Student: This site on an SH3 domain-containing protein from Rotaria mixes greasy leucine and phenylalanine side chains with amides and charges. How does an antibody Fv cover the former while giving the latter polar partners?

The target is MYSFIVQSLILLLTISATFQADNTVLCFQAAAILKCPSKSCSAIGYVRNEVSYPSDCFVIGKDPGFNSKYYRINLLDGGYGYVNSNYCSGNSYFC

The starting Fv is VH: QVQLQQSGPRLVRPSQTLSLTCAISGDSTSSRVKLYSWIRQSPSRGLEWLGRTFIKVNLENEYAVSVKSRITVNPDTSRNQFTLQLNSVTPEDTALYYCARIKFPTDGQYFDYWGQGTLVTVSS VL: QSALTQPASVSGSPGQSITISCTGTSSDIGDNDEVTWYQQHPDKAPKVLLYYVNKRPSGVSSRFSGSKSGNTASLTISGLQAEDQADYHCSSLGANNRWVFGGGTKLTVL

Tutor: We can compare each design with the best so far, the reference. All structures and outcomes here are predicted, not measured, and real binding may differ. Numbering is sequential along each chain. Antibody residues are marked heavy or light, and the rest are the target's.

Student: Is heavy E60Q predicted to bind worse than the start?

Tutor: No, better, and it becomes the reference. In CDR-H2, the glutamate only grazes S89 through S92. Glutamine hydrogen-bonds to Y71 and the G90 backbone, and its own backbone bonds to N91. The amide may help because it donates hydrogen bonds as well as accepting them.

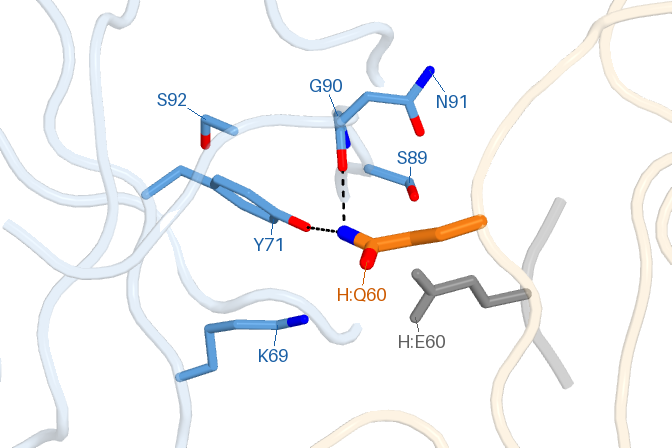
Heavy E60Q near Y71, G90 and N91, with the old side chain gray, the new one orange and target residues blue. Only one of the repeated predictions is pictured each time, with dashes for its possible hydrogen bonds; the discussion ignores those that don't recur across predictions.

Student: Tighter or looser binding after heavy R32V+Q109T with light N32Q?

Tutor: Much looser, by prediction. In the reference, heavy R32 rests on L26, heavy Q109 hydrogen-bonds to Q29 and the N86 backbone, and light N32 brushes K39. The variant has no reliable pose, and no single mutation can be blamed.

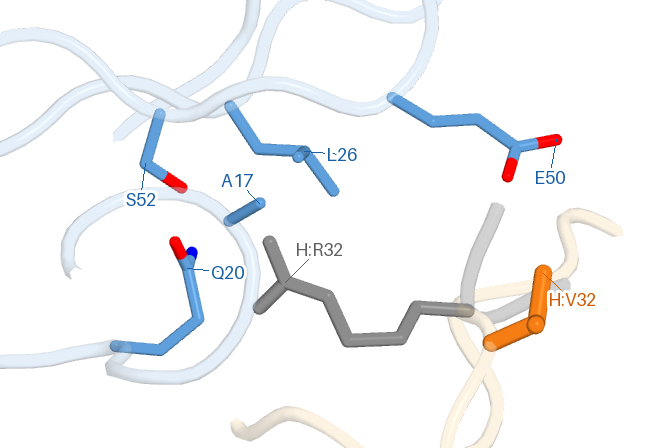
Heavy R32V near L26, E50 and S52.

Student: After heavy F104Y, how well does the antibody bind?

Tutor: Less well, the model suggests. The CDR-H3 phenylalanine lies against F28 and Q29, while tyrosine keeps only F28. The salt bridge from heavy E62 to K69 also goes. Perhaps the added hydroxyl fits poorly here.

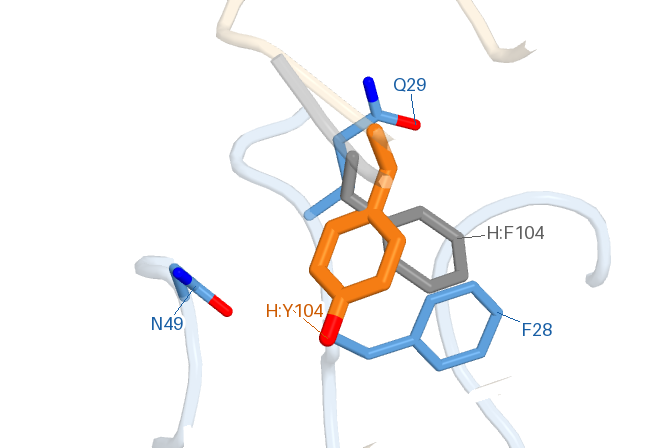
Heavy F104Y near F28 and Q29.

Student: Does heavy Q60E+D107K with light A95Y bind worse than the reference?

Tutor: No, it is predicted to bind better and becomes the reference. In CDR-L3, light A95 touches S68, whereas tyrosine reaches K39, F66 and S68, and its backbone bonds to N84 and the K69 backbone. The restored heavy E60 trades its Y71 and G90 bonds for a salt bridge with K69. Heavy 107 skims Q29 with either charge. The ring's broader coverage plausibly helps, but this design doesn't separate the mutations.

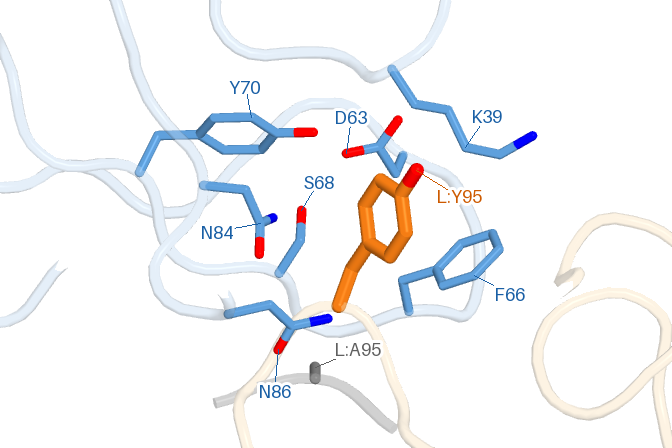
Light A95Y near K39, F66, S68 and N84.

Student: Tighter or looser with heavy G108Y?

Tutor: Far looser is the prediction. The glycine backbone hydrogen-bonds to Q29, and with tyrosine no trustworthy pose emerges. Glycine takes little room and allows unusual backbone angles, either of which CDR-H3 may need.

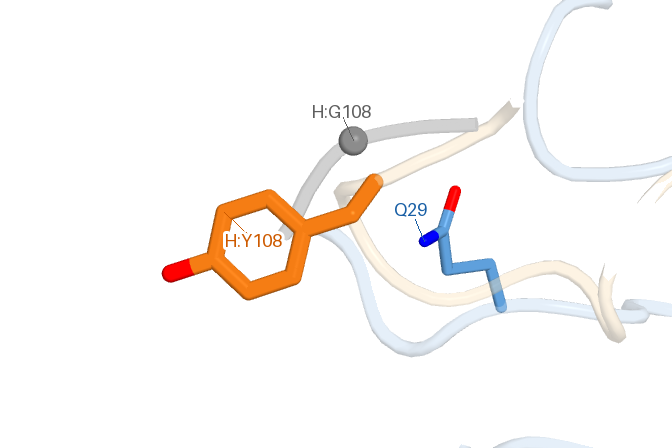
Heavy G108Y near Q29, with the variant laid onto the earlier design's pose.

Student: How does binding look after heavy S31N?

Tutor: About the same in the model, so the reference stays. In CDR-H1, serine hydrogen-bonds to E50. Asparagine leans against it instead, while the heavy R32 backbone gains a bond to E50, which may compensate.

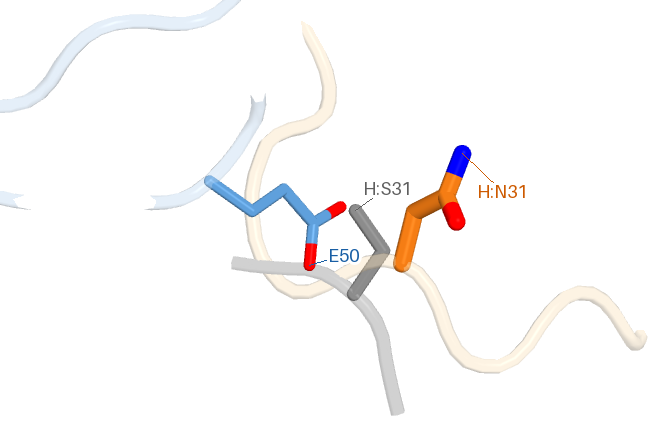
Heavy S31N near E50.

Student: Is light Y95S worse at binding than the reference?

Tutor: Yes, predicted to be far worse. Serine gives up the packing against K39, F66 and S68 and the backbone bonds, leaving only glancing contacts. CDR-H2 also loses contacts with G90 and N91. This mutation isolates the tyrosine and suggests that its large ring helps seat the antibody.

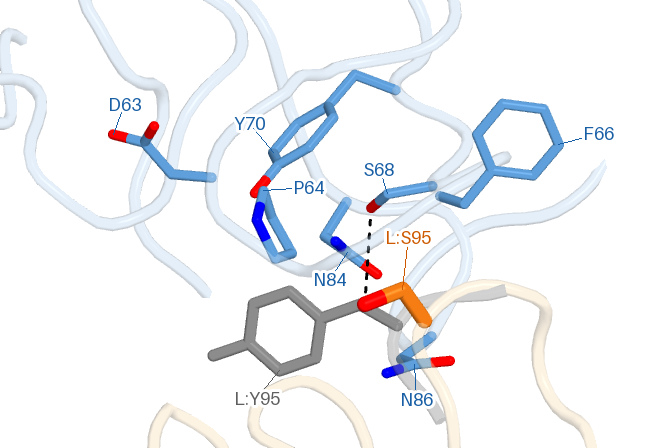
Light Y95S near F66, S68, N84 and N86.

Student: Does heavy T106N tighten or loosen binding?

Tutor: Neither, really, as computed. Both residues hardly reach Q29, so there seems little to gain or lose. The reference keeps threonine.

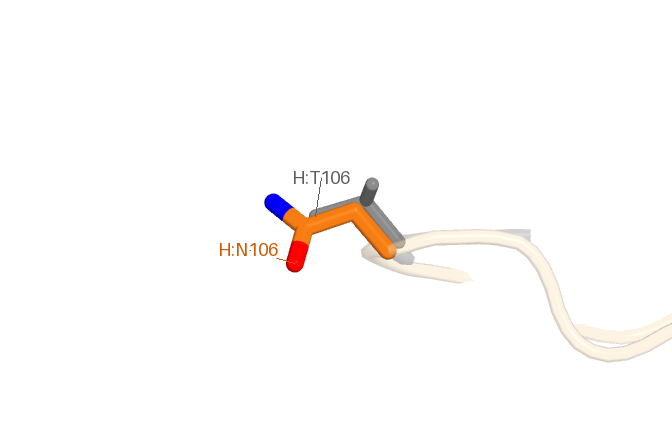
Heavy T106N, with no target residue close enough to draw.

Student: How well does heavy K56W bind?

Tutor: About as well as the reference, by prediction, and it isn't kept. Neither side chain makes a lasting target contact from this CDR-H2 position. Light Y95 picks up Y70, without evident benefit.

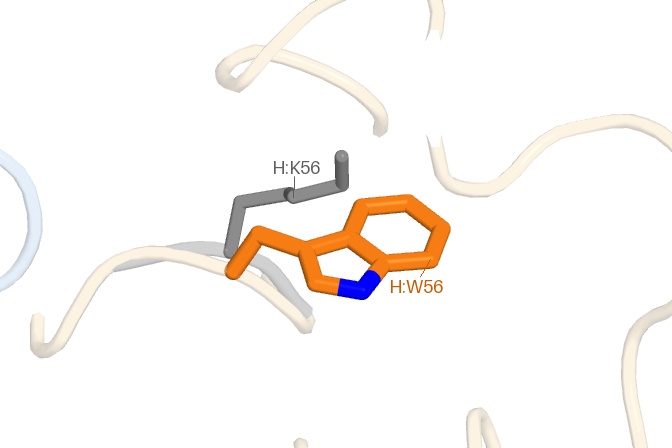
Heavy K56W, with no target residue close enough to draw.

Student: Is heavy N58Q+T106Y with light Y95Q a worse binder?

Tutor: Yes, it is expected to be worse. Heavy 58 loses its backbone bond to N91, while heavy Y106 gains packing against A30. Light Q95 still touches K39 and bonds to N84, but lacks the ring's contacts with F66 and S68. The salt bridge from heavy E62 to K69 goes too. Losing the ring is a likely contributor, given the serine result, though the mutations come together.

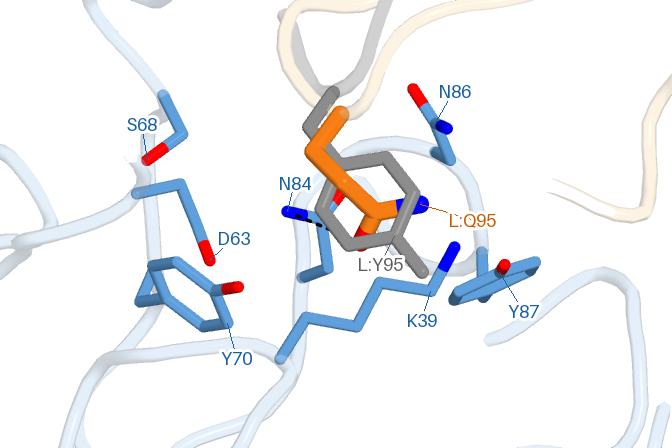
Light Y95Q near K39, S68 and N84.

Student: Tighter or looser after light N96T?

Tutor: Looser, in the prediction. Asparagine lightly brushes F66 through S68, S85 and N86. Threonine settles against S68, and heavy E60 gains contacts with Y71 and G90. Those gains don't explain the decline.

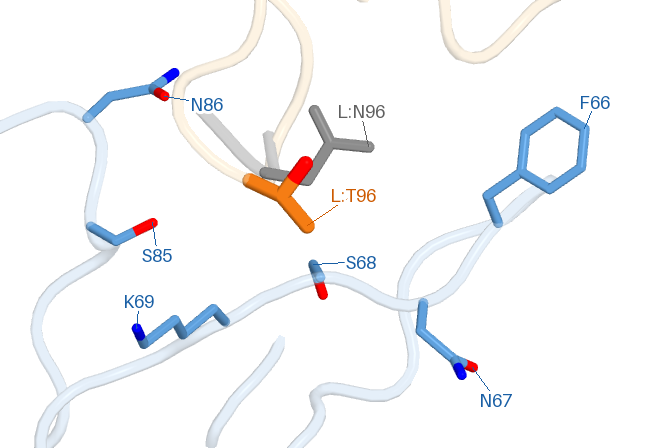
Light N96T near F66, N67 and S68.

Student: After heavy L35W, how well does it bind?

Tutor: Less well than before, as modelled. Leucine sits against F28. Tryptophan touches both F28 and S89, but heavy L59 loses its contact with G90. The bulky indole may nudge its neighbours out of place.

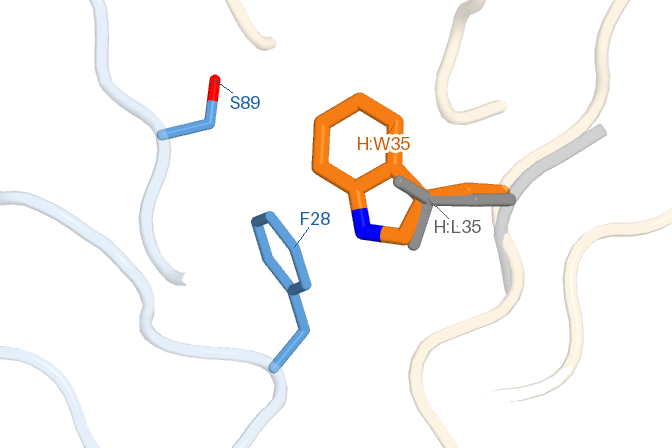
Heavy L35W near F28 and S89.

Student: Does heavy Q109Y bind worse than the reference?

Tutor: Yes, far worse by prediction. Glutamine links Q29 and the N86 backbone through hydrogen bonds, and the tyrosine variant cannot be placed with confidence. A rigid phenol probably cannot reproduce the amide's bonding geometry.

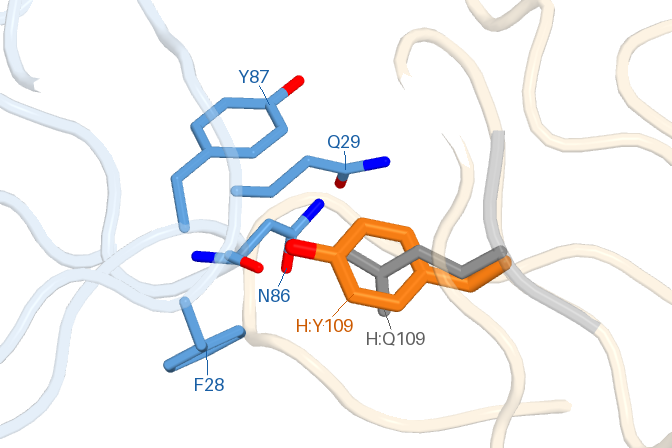
Heavy Q109Y near Q29 and N86, with the variant laid onto the earlier design's pose.

Student: Is binding tighter or looser with heavy F104T?

Tutor: Tighter, the model predicts, and this becomes the reference. Phenylalanine packs against F28 and Q29. Threonine keeps Q29 and hydrogen-bonds to the F28 backbone. Heavy R32 gains contacts with E50 and light S27 bonds to the P64 backbone, although heavy V33 leaves F28 and E50. Since tyrosine fares worse, a hydroxyl seems useful here on a short side chain.

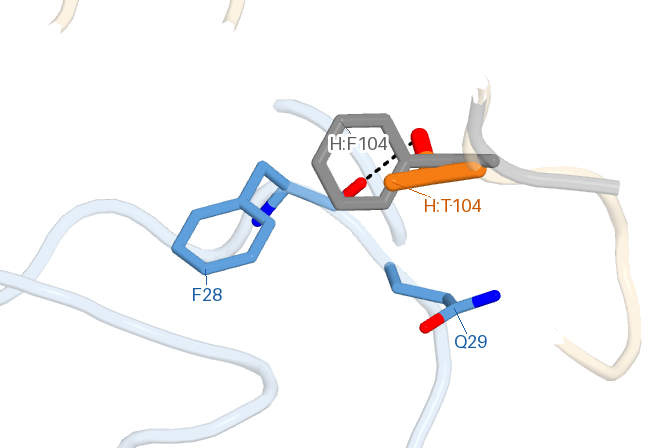
Heavy F104T near F28 and Q29.

Student: How well does heavy L59D with light S27V+N96Y bind?

Tutor: Much less well, according to the prediction. Heavy D59 keeps S89 but loses L26, a greasy partner ill suited to a carboxylate. Light V27 keeps F66 but loses G65 and the P64 bond. Light Y96 merely skims F66 and N67, where asparagine packs against F66, and light N97 loses contacts with S85. Any of the mutations could contribute.

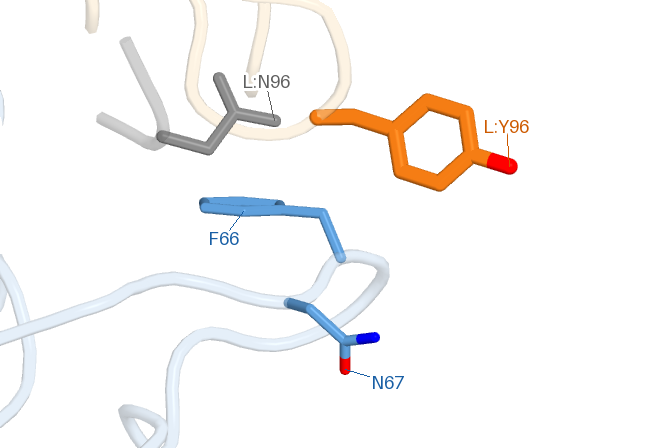
Light N96Y near F66 and N67, with the old binder laid onto the new pose.

Student: Is heavy K107P with light Y95S+N96E worse at binding?

Tutor: Yes, its computed binding is far worse. Heavy 107 stays at the fringe of Q29. Light S95 only grazes N67, where tyrosine covers K39, D63, F66 and N84, and light E96 leaves F66 without finding another partner. The salt bridge from heavy E60 to K69 also disappears. This agrees with light Y95S alone, though the other mutations may add to the loss.

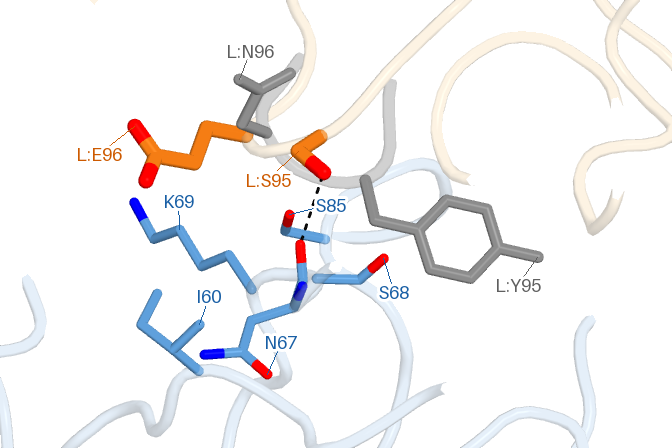
Light Y95S+N96E near N67, S68 and K69, with the old binder laid onto the new pose.

Student: Which design comes out best overall?

Tutor: The one carrying heavy F104T+D107K and light A95Y, with heavy E60 as in the start. It is predicted to bind far better than the starting Fv, with a confidently modelled interface.

Its sequence is VH: QVQLQQSGPRLVRPSQTLSLTCAISGDSTSSRVKLYSWIRQSPSRGLEWLGRTFIKVNLENEYAVSVKSRITVNPDTSRNQFTLQLNSVTPEDTALYYCARIKTPTKGQYFDYWGQGTLVTVSS VL: QSALTQPASVSGSPGQSITISCTGTSSDIGDNDEVTWYQQHPDKAPKVLLYYVNKRPSGVSSRFSGSKSGNTASLTISGLQAEDQADYHCSSLGYNNRWVFGGGTKLTVL

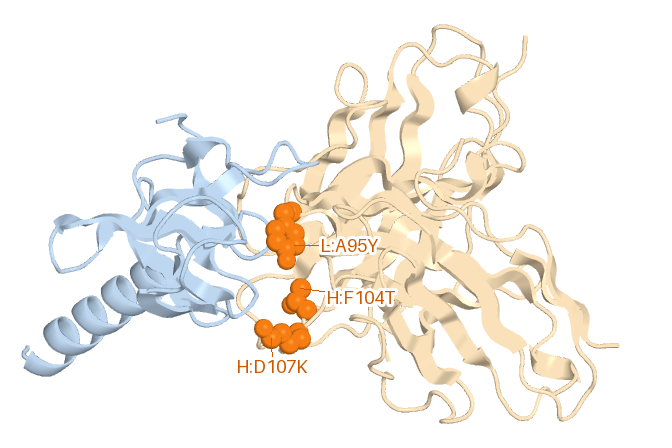
The whole final complex, with the target pale blue, the binder pale orange and the side chains that differ from the start as orange spheres.

Student: So what does this target want from a binder?

Tutor: The predictions favor a broad aromatic ring at light 95, against K39, D63, F66 and N84. Around F28, Q29 and N86, they favor a compact, hydrogen-bonding CDR-H3, with threonine at heavy 104, glycine at heavy 108 and glutamine at heavy 109. Hydrophobic heavy V33, L35, F54, V57 and L59 cover the L26 and F28 patch. Polar partners complete the site: heavy S31 and R32 for E50, heavy E60 for K69, and light N97 for S85 and N86.

The tested single swaps at heavy 31, 56 and 106 matter little. The predictions argue against tryptophan at heavy 35, tyrosine at heavy 104, 108 or 109, and losing the ring at light 95. They also favor keeping asparagine at light 96, although only threonine is tested there on its own.